# Mutations in a minibinder against a Chloroflexota Nudix hydrolase domain

Target, a Nudix hydrolase domain-containing protein from Chloroflexota: MKREQSDAAALAGSSARFRVGVFALIFDEAGRVLLIHRNDIDWWNLPGGGMEIGETVDEAVRREVHEETGLEVAVERLVGVYSKPQKQEVVLTFRCRVVGGALTPTEEARDCRYFPPEALPANTLPKHRQRIEDALLNRAEAVLRAQRSSTAEDQGLTLEVSRGAGEEEKPGDGRA

Starting minibinder, 64 residues: MEPRFVQRVIVDEDGSLTYYLYFVDEDGNYILVEIVYVDDPDDAYFFLSRRRALNRRLRRALRQ

Co-folded model of the target and the binder:
């Protein structure tokens, strides 16, 4: 009757909720997509970030694009909703059009650059690569997609595409 | 100097990340506020957004 009080307080204080990420797909006139090379990790990803309390989704994506790239954008449409329930996370990805500003170096990005979608950097986050592919479908409807795998799993699945699938009848590993 | 939140990151061999959030006070002292473990680089963006939000709130508070 003594130590479990601390656990209950932690549960009450933490409240289970989903976090919302917003990302922008920005294409130039040649059809190249804007990516950011992050300063904290050696990965390229779409401009974006966490939605803040008090924002609408379009406000959040415009703010993140401006903070990370210096560009001013208009939100054109929702490309997809990506569920990461194992991370308590929902990601919204929008197609955006540049309406002002200029690409400016930031503390967050060692580089900002447009790439052809067929020639993205090898170290582009796989889930962001998928979101770019979804945008290129040019559908009127937003996709609804689960992204449950880890980045490491995504890289391994990509490397095994040329192999046959029929040899994977192994039991799961024994973790208690 | 102007107080602010700053971060440091350590990247482990398996690609997981450990973020250290510091508050740097007016005298330049680093005060550890939080350690955040991020097991997938795809999730790191949330921590950066939070640090920026903390600094915006701090600047508002300092403008009294």
């Amino acid at each position: 009757m003594k130590r479990e009080q601390s656990d209950a307080a932690a549960l009450a204080g933490s409240s289970a909720r989903f976090r919302v990420g917003v990302f922008a797909l920005i294409f130039d006139e040649a059809g190249r997509v804007l990516l950011i090379h992050r300063n904290d990790i050696d990965w390229w990803n779409l401009p974006g970030g966490g939605m803040e309390i008090g924002e609408t989704v379009d406000e959040a994506v415009r703010r993140e694009v401006h903070e990370e790239t210096g560009l001013e954008v208009a939100v054109e449409r929702l490309v997809g909703v990506y569920s990461k329930p194992q991370k308590q996370e929902v990601v919204l990805t929008f197609r955006c059009r540049v309406v002002g500003g200029a690409l400016t170096p930031t503390e967050e990005a060692r580089d900002c650059r447009y790439f052809p979608p067929e020639a993205l950097p090898a170290n582009t986050l796989p889930k962001h690569r998928q979101r770019i592919e979804d945008a290129l479908l040019n559908r009127a409807e937003a996709v609804l997609r689960a992204q449950r795998s880890s980045t490491a799993e995504d890289q391994g699945l990509t490397l095994e595409v040329s192999r046959g699938a029929g040899e994977e009848e192994k039991p799961g590993d024994g973790r208690a | 100097m102007e107080p602010r939140f700053v971060q440091r990151v350590i990247v482990d061999e398996d690609g997981s990340l450990t973020y250290y959030l510091y508050f740097v006070d007016e005298d330049g002292n680093y005060i550890l506020v939080e350690i955040v473990y991020v097991d997938d680089p795809d999730d790191a963006y949330f921590f950066l957004s939070r640090r920026r939000a903390l600094n915006r709130r701090l600047r508002r508070a300092l403008r009294q």

The target site has a patch formed by Gly21, Phe23, Gly49 and Gly50, with Glu89 beside it. It also includes an acidic group (Glu52, Glu64, Glu67, Glu68, Glu108), the basic Lys84 and Lys87, an uncharged surface of Trp43, Leu125 and Thr151, and a loop carrying Asp40 and Ile41. The binder meets the site with its helix, the loop leading into that helix, and its first two strands.

None of these binders has been made or assayed, and all structures and binding effects are computed. Each mutant is built from and compared with the template, the best design up to that point.

## 1. Tyr45 to Phe, Arg52 to Thr, Ala53 to Lys

Computed binding goes down with Tyr45 to Phe, Arg52 to Thr and Ala53 to Lys. Phe45 still covers the target's Phe23 and nearby glycines but has no hydroxyl to bond with target Glu89. Thr52 exchanges salt bridges to target Glu64, Glu67, Glu68 and Glu108 for a hydrogen bond to Glu108, which also loses its bridge to binder Arg51. Lys53 settles against target Glu52. The lost polar contacts may add up, but no single mutation can be blamed.

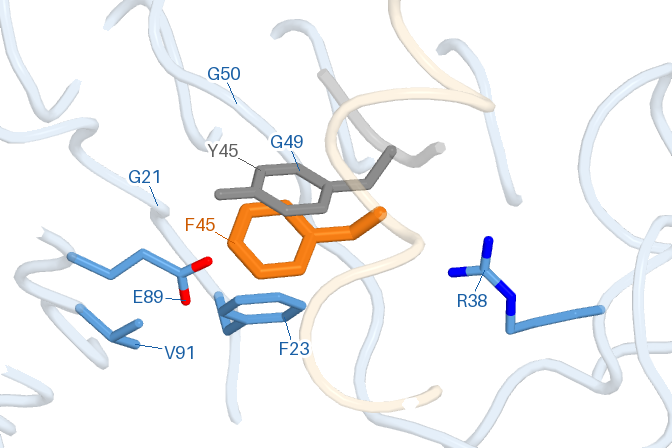
Tyr45 to Phe, with the old side chain gray, the new one orange, and target residues including Phe23, Gly49 and Glu89 blue. In every panel, a dashed line is a polar contact in that particular model; some don't hold up in repeat predictions, and the text doesn't count them.

## 2. Pro41 to Asn, Ala53 to Lys

Pro41 to Asn with Ala53 to Lys is computed to be very unfavorable. In the template, Pro41 begins the helix and rests on target Trp43, Leu125 and Thr151, while Ala53 only grazes target Glu52. The mutant cannot be placed reliably, so its contacts are unknown. A polar, more flexible asparagine plausibly makes a poor substitute for the proline ring.

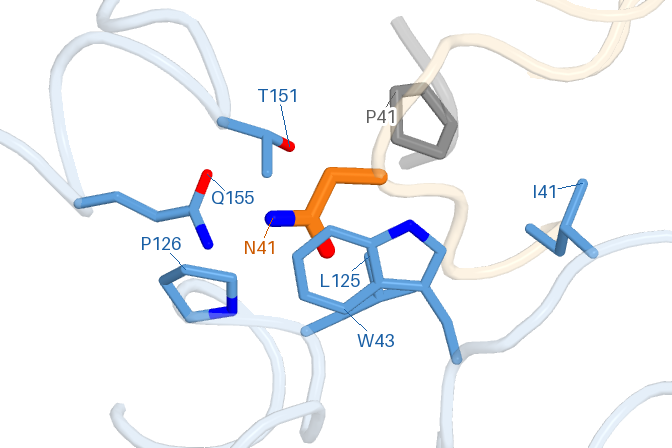
Pro41 to Asn, laid onto the template's pose, near target Trp43, Leu125 and Thr151.

## 3. Tyr19 to Met, Arg51 to Met

Changing Tyr19 to Met and Arg51 to Met leaves computed binding about the same, and the template stays. Tyr19 lies against target Asp40 and hydrogen-bonds to it, and Arg51 forms a salt bridge with target Glu108. The methionines hardly reach either partner, which suggests that these polar contacts contribute little.

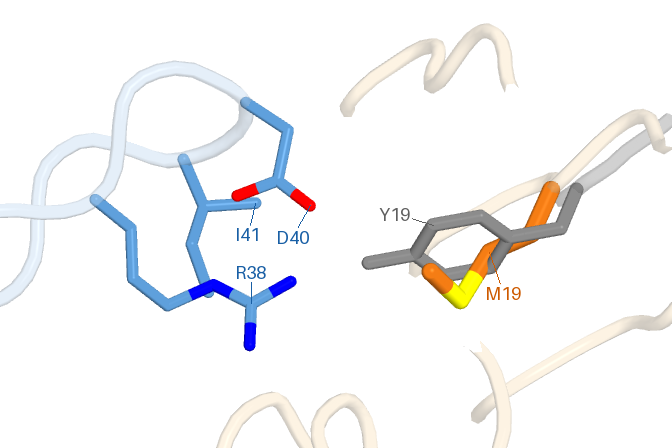
Tyr19 to Met beside target Arg38, Asp40 and Ile41.

## 4. Pro41 to Phe, Asp42 to Tyr, Ser49 to Tyr

With Pro41 to Phe, Asp42 to Tyr and Ser49 to Tyr, the modelled interaction gets much weaker. The original residues are all compact: Pro41 sits on the target's Trp43 surface, Asp42 pairs with target Lys84, and Ser49 hydrogen-bonds to target Glu64 and the Gly50 backbone. Aromatic rings may be too bulky at one or more of these positions, though there is no dependable model of the mutant complex to show it.

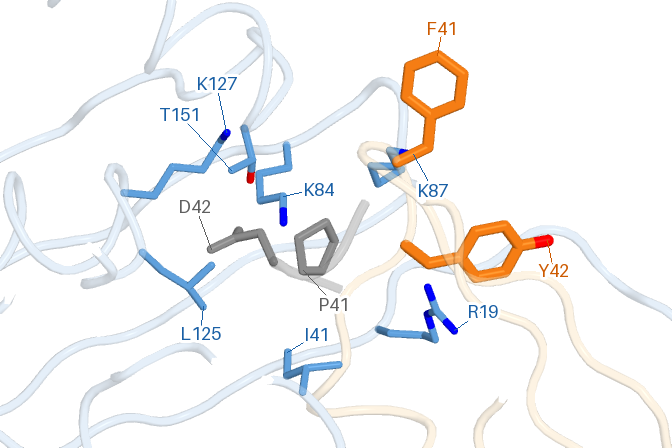
Asp42 to Tyr and Pro41 to Phe, laid onto the template's pose, with target Lys84, Leu125, Lys127 and Thr151.

## 5. Tyr45 to His, Arg52 to Lys, Arg56 to Asp

The combination of Tyr45 to His, Arg52 to Lys and Arg56 to Asp is computed to be unfavorable. His45 keeps the hydrogen bond to target Glu89 but no longer covers Gly21 or Gly50. Lys52 retains the salt bridges except that to target Glu68, and lies near the positive target Arg63. Binder Arg51 loses target Glu108. Asp56 gives up arginine's bridges to target Glu52 and Glu67, and this charge reversal beside an acidic surface is a likely contributor.

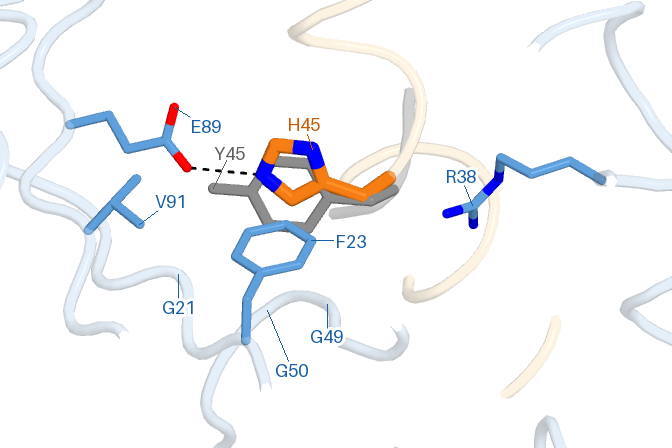
Tyr45 to His among target Gly21, Phe23, Gly49, Gly50 and Glu89.

## 6. Leu17 to Ile, Arg52 to Gln

The modelled interaction holds roughly steady after Leu17 to Ile and Arg52 to Gln, and neither mutation is kept. Ile17 leans on target Ile41 just as leucine does. Gln52 stays against target Glu108 but loses all of arginine's salt bridges. That network appears to be worth less than it looks, perhaps because pairing charges also means stripping water from them.

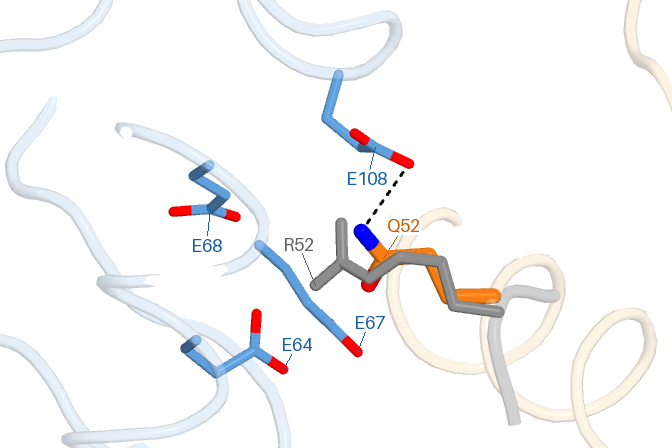
Arg52 to Gln facing target Glu64, Glu67, Glu68 and Glu108.

## 7. Asp43 to Ser, Arg52 to Gln, Arg56 to Pro

Computed binding goes down sharply for Asp43 to Ser, Arg52 to Gln and Arg56 to Pro. Ser43 trades salt bridges with target Lys84 and Lys87 for a hydrogen bond to Glu89, while binder Asp42 gains bonds to target Lys84 and Arg131. Farther along the helix, neither Gln52 nor Pro56 holds a lasting contact, and Arg51 lets go of target Glu108. Proline both removes a charge and tends to distort a helix, so it may loosen this whole stretch.

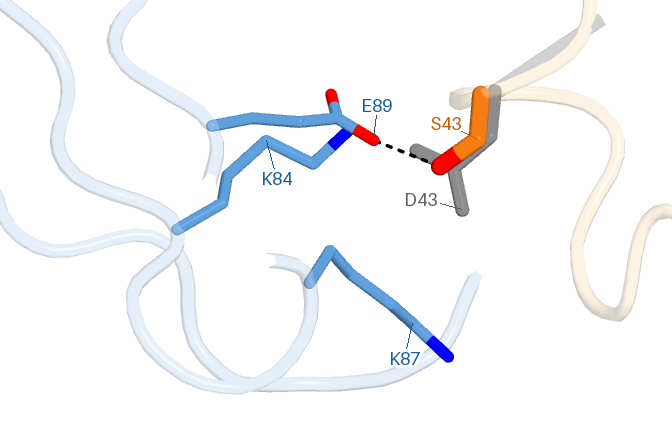
Asp43 to Ser with target Lys84, Lys87 and Glu89.

## 8. Asp40 to Met, Ala44 to Val

Mutating binder Asp40 to Met and Ala44 to Val makes the modelled interaction far weaker. The template's Asp40 hydrogen-bonds to both the side chain and backbone of target Thr151, and Ala44 just brushes target Arg38, Asp40 and Ile41. No trustworthy pose emerges for the mutant. Methionine is ill suited to those hydrogen bonds, and branched valine suits a helix less than alanine does, so either could be responsible.

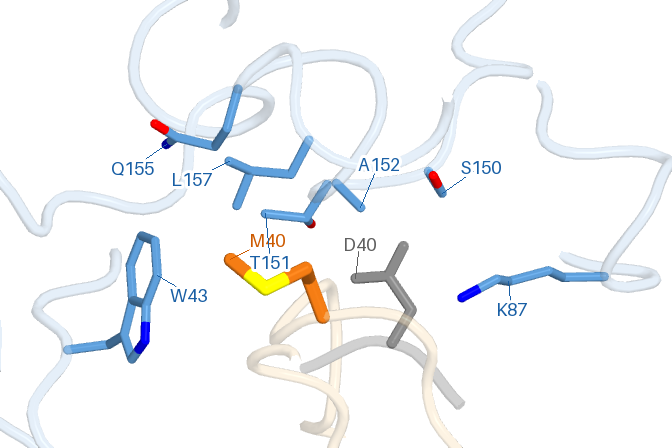
Binder Asp40 to Met near target Trp43, Ser150, Thr151 and Ala152.

## 9. Ile10 to Glu, Asp43 to Ser

Ile10 to Glu with Asp43 to Ser is computed to be favorable, and this mutant becomes the template. Asp43 bridges to target Lys84 and Lys87 but also sits close to the negative Glu89. Serine gives up the bridges and turns that repulsion into a hydrogen bond. Binder Asp42 adds a backbone hydrogen bond to target Lys84, and Arg52 now rests on target Glu67.

Position 10 has no stable target contact either way, so serine is the likelier cause, though it is not isolated. The loss in mutant 7 then probably comes from its other mutations.

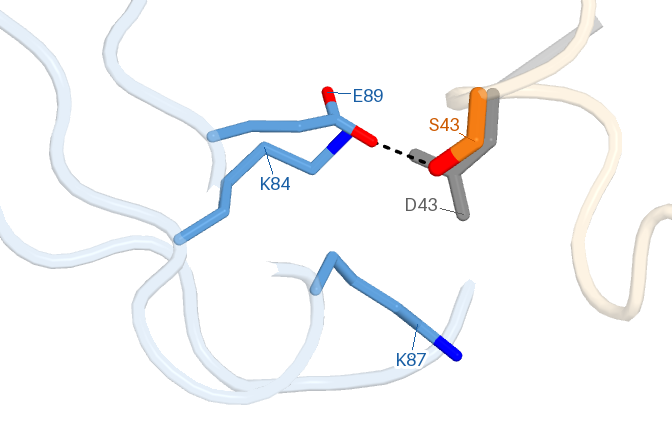
Asp43 to Ser beside target Lys84, Lys87 and Glu89.

## 10. Gln7 to Asn, Tyr45 to His

Gln7 to Asn and Tyr45 to His make little difference to computed binding and are not carried forward. Asn7 loses a marginal touch on target Asp40. His45 keeps target Phe23 and Gly49 but not Gly21, Gly50 or Glu89, and binder Asp42 loses its backbone bond to target Lys84. Binder Phe46 picks up target Gly21, which may compensate. Evidently a smaller ring can serve in this model, even without the Glu89 hydrogen bond.

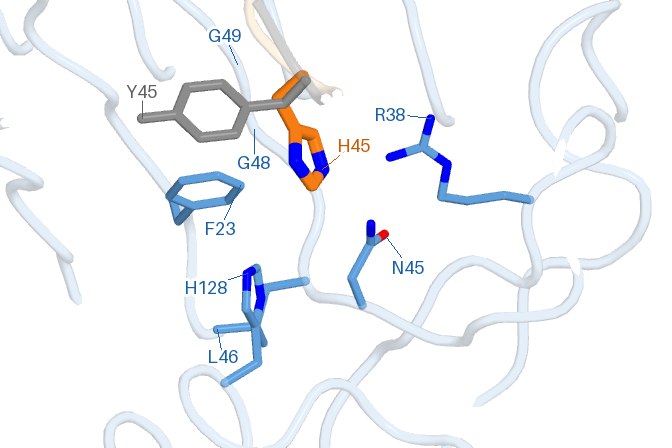
Tyr45 to His with target Phe23, Arg38, Gly48 and Gly49.

## 11. Tyr37 to Ala, Phe46 to Tyr, Arg56 to Asn

The modelled interaction gets weaker with Tyr37 to Ala, Phe46 to Tyr and Arg56 to Asn. In this template Phe46 lies across target Arg19, Val20, Gly50 and Glu89, whereas Tyr46 keeps only Arg19. Short, neutral Asn56 loses the bridges to target Glu52 and Glu67. Both losses could matter. Position 37 has no persistent target contact, but removing its ring might affect the binder's own fold.

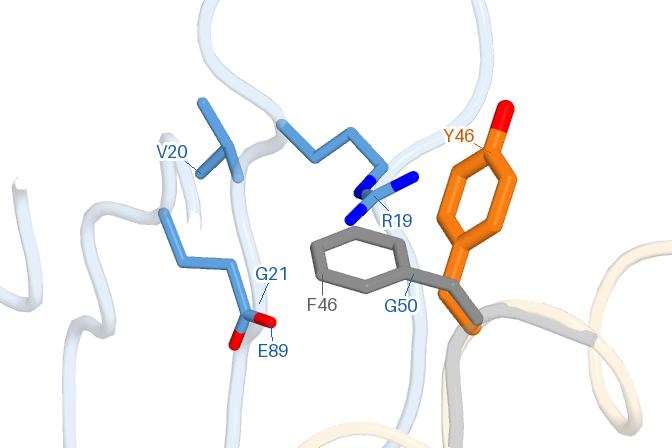
Phe46 to Tyr near target Arg19, Val20, Gly50 and Glu89.

## 12. Asp12 to Leu, Ala44 to Ser, Phe46 to Leu

After Asp12 to Leu, Ala44 to Ser and Phe46 to Leu, computed binding goes up, and all three enter the template. Ser44 hydrogen-bonds to target Arg38, which alanine scarcely reaches. Leu46 stays on target Arg19 and Glu89 while releasing Val20 and Gly50, and position 12 remains out of contact. The new hydrogen bond, gained with little added bulk, is the most visible explanation, but the mutations cannot be separated.

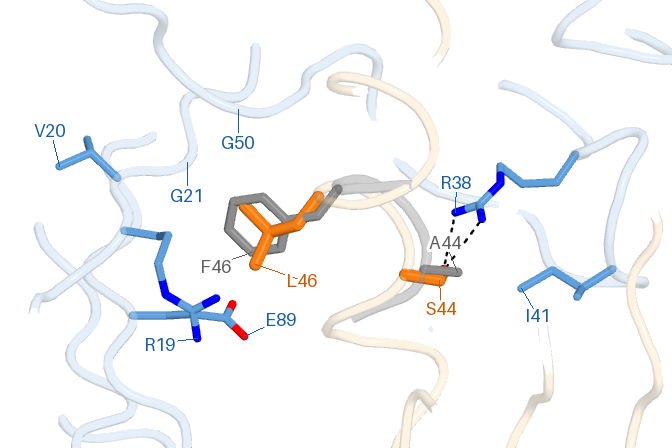
Phe46 to Leu and Ala44 to Ser with target Arg19, Arg38, Ile41 and Glu89.

## 13. Leu48 to Arg, Arg52 to Met

Pairing Leu48 to Arg with Arg52 to Met is computed to be unfavorable. Leu48 lies against target Arg38 and Asp40. Arg48 instead bridges to target Glu64 and Glu68 and bonds to the Gly48 backbone, but brings its positive charge close to target Arg38. Met52 still touches target Glu67 and Glu108, without salt bridges. Since mutant 6 tolerates a neutral residue 52, repulsion and lost packing at 48 seem the likelier costs.

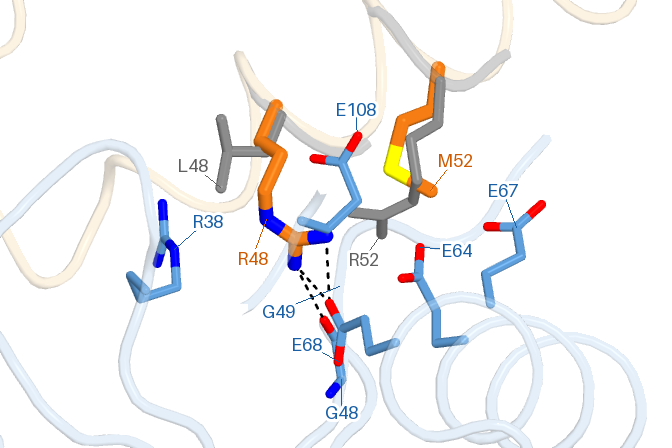
Leu48 to Arg and Arg52 to Met among target Arg38, Gly48, Glu64, Glu68 and Glu108.

## 14. Glu13 to Pro, Ala53 to Arg

Computed binding is essentially unchanged by Glu13 to Pro and Ala53 to Arg, so the template stands. Loop position 13 does not engage the target in either form. Arg53 reaches target Glu52 better than alanine does, but lies against it without forming a salt bridge, which apparently adds little.

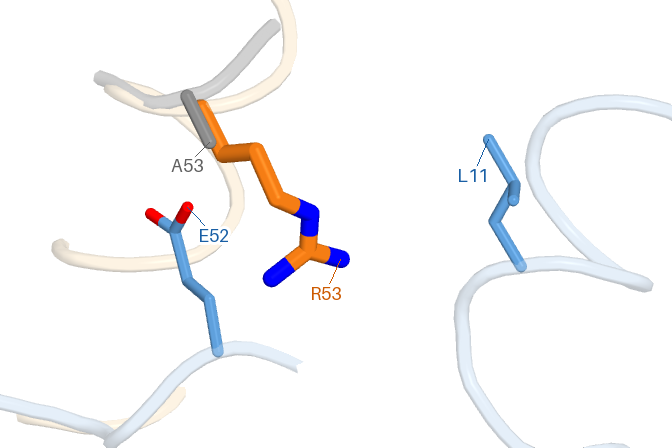
Ala53 to Arg near target Leu11 and Glu52.

## 15. Asp14 to Trp, Ser43 to Val, Ser49 to Glu

Together, Asp14 to Trp, Ser43 to Val and Ser49 to Glu are computed to be strongly unfavorable. The binder shifts, and Trp14 meets target Thr158 where aspartate only skims Ala152. Val43 touches target Lys87 but cannot keep serine's hydrogen bond to Glu89. Glu49 loses the bonds to target Gly50 and Glu64 and sets a negative charge beside the latter. Binder Asp42, Leu46 and Arg52 also shed contacts. Repulsion at 49 and the missing hydroxyls plausibly unseat the helix.

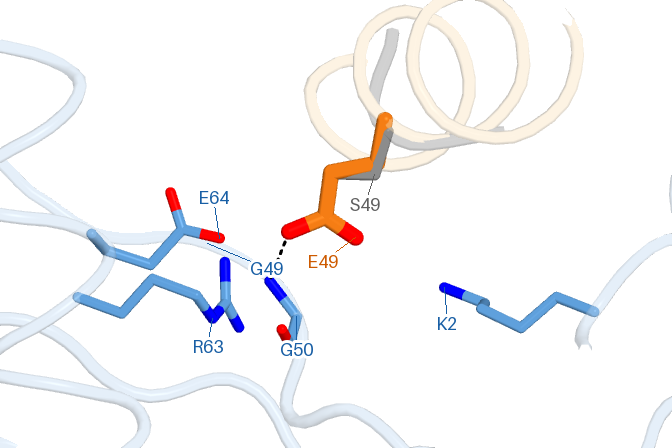
Ser49 to Glu, with the old binder laid onto the new pose, near target Gly50, Arg63 and Glu64.

## 16. Arg4 to Tyr, Arg60 to Ala

Arg4 to Tyr with Arg60 to Ala is computed to be about neutral and is not adopted. Neither position holds a target contact before or after, consistent with these charges lying outside the working interface.

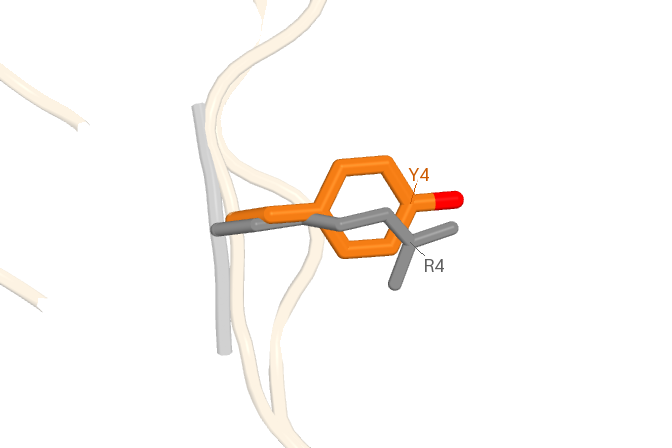
Arg4 to Tyr, with no target residue near enough to draw.

## 17. Arg4 to Tyr, Asp42 to Ala

With Arg4 to Tyr and Asp42 to Ala, the modelled interaction stays about as strong, and the template is retained. Residue 4 again sits clear of the target. Ala42 loses the salt bridge to target Lys84 and the contact with Lys127, but keeps the backbone hydrogen bond to Lys84. The aspartate side chain therefore appears dispensable.

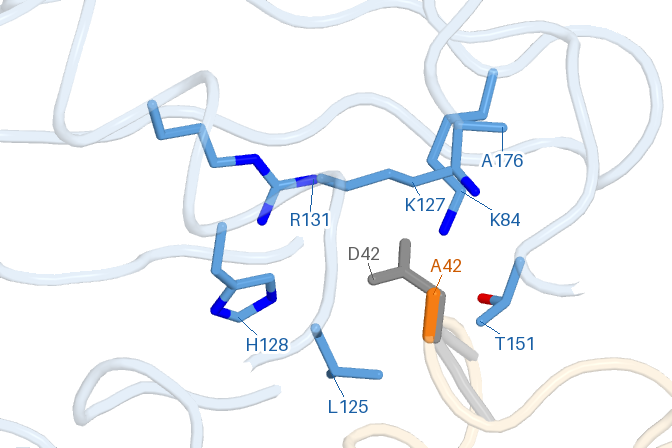
Asp42 to Ala with target Lys84, Lys127 and Arg131.

## 18. Tyr37 to Ala, Leu48 to Glu

Computed binding goes down when Tyr37 to Ala accompanies Leu48 to Glu. Glu48 loses leucine's contact with target Arg38 and places a negative charge near target Asp40 and Glu108. Binder Ser49 gains contact with target Gly49, while Arg52 no longer lies against target Glu68. With both charges around it, position 48 may be best left neutral. However, Tyr37 to Ala also appears in mutant 11, and an indirect cost from it remains possible.

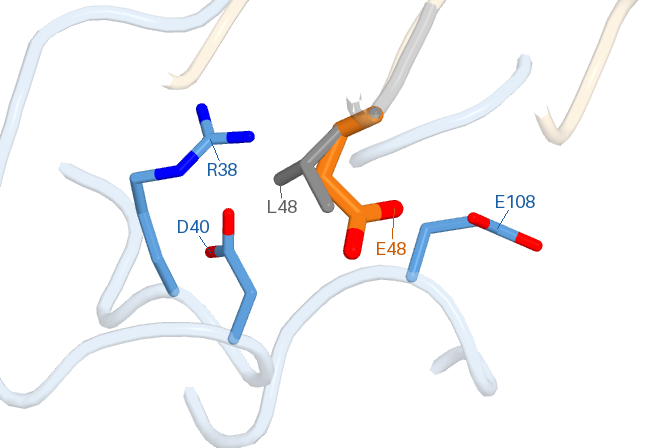
Leu48 to Glu near target Arg38, Asp40 and Glu108.

## 19. Ser43 to Gly, Ser44 to Tyr, Arg56 to Gly

The modelled interaction gets much weaker with Ser43 to Gly, Ser44 to Tyr and Arg56 to Gly. Gly43 loses the hydrogen bond to target Glu89, and Gly56 the bridges to target Glu52 and Glu67. Tyr44 leaves target Arg38 for target Asp40 and Ile41. The binder moves, its Tyr19 parts from target Asp40, and its loop rearranges against target Lys84, Ser150 and Thr151. Bulk at 44, lost polar contacts and helix-loosening glycines could all contribute.

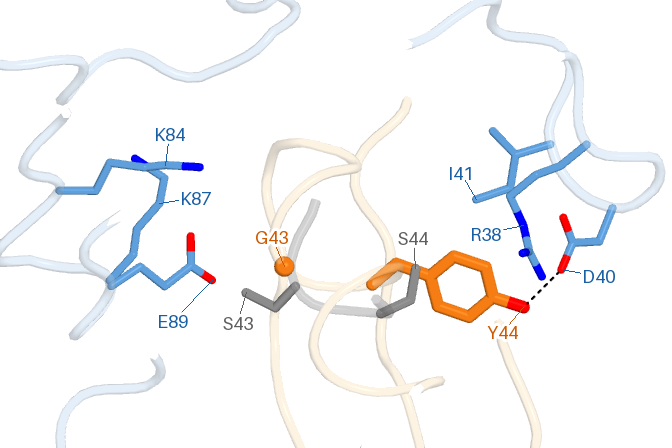
Ser44 to Tyr and Ser43 to Gly with target Arg38, Asp40, Ile41 and Glu89.

## The final design and what the predictions favor

The best design is mutant 12, which carries Ile10 to Glu, Asp12 to Leu, Asp43 to Ser, Ala44 to Ser and Phe46 to Leu. It is predicted to bind better than the start, and its interface is modelled with confidence.

Final sequence: MEPRFVQRVEVLEDGSLTYYLYFVDEDGNYILVEIVYVDDPDSSYLFLSRRRALNRRLRRALRQ

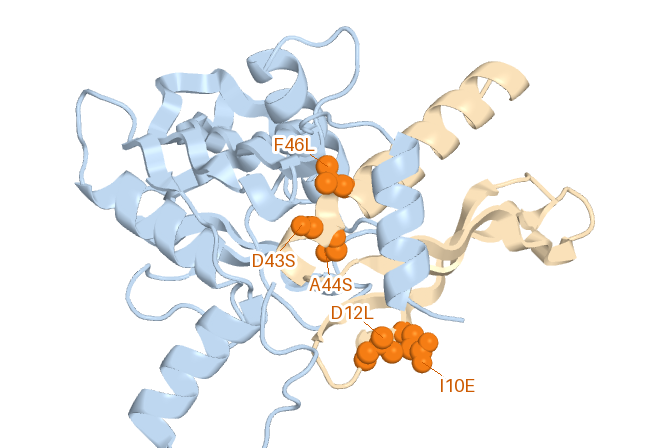
The final complex, with the target pale blue, the binder pale orange, and side chains that differ from the start as orange spheres.

The modelled interface rests mainly on binder residues 39 to 56. Every mutant combines mutations, so preferences at single positions are inferences. Where the helix begins, the predictions favor keeping Asp40 bonded to target Thr151 and Pro41 on target Trp43 and Leu125. They favor small hydroxyl side chains at binder positions 43, 44 and 49, facing target Glu89, Arg38, and Gly50 with Glu64, respectively. Position 45 suits a ring over target Phe23, with histidine tolerated in place of tyrosine in one mutant, and leucine serves at 46 and 48.

Toward the target's acidic group, the predictions favor Arg56, since every mutant replacing it loses computed binding. The salt bridges of binder Asp42, Arg51 and Arg52 look more expendable, as does the hydrogen bond of Tyr19. In the binder, the predictions argue against either charge at 48, acids at 43, 49 or 56, bulky residues at 41, 44 or 49, and new prolines or glycines within the helix.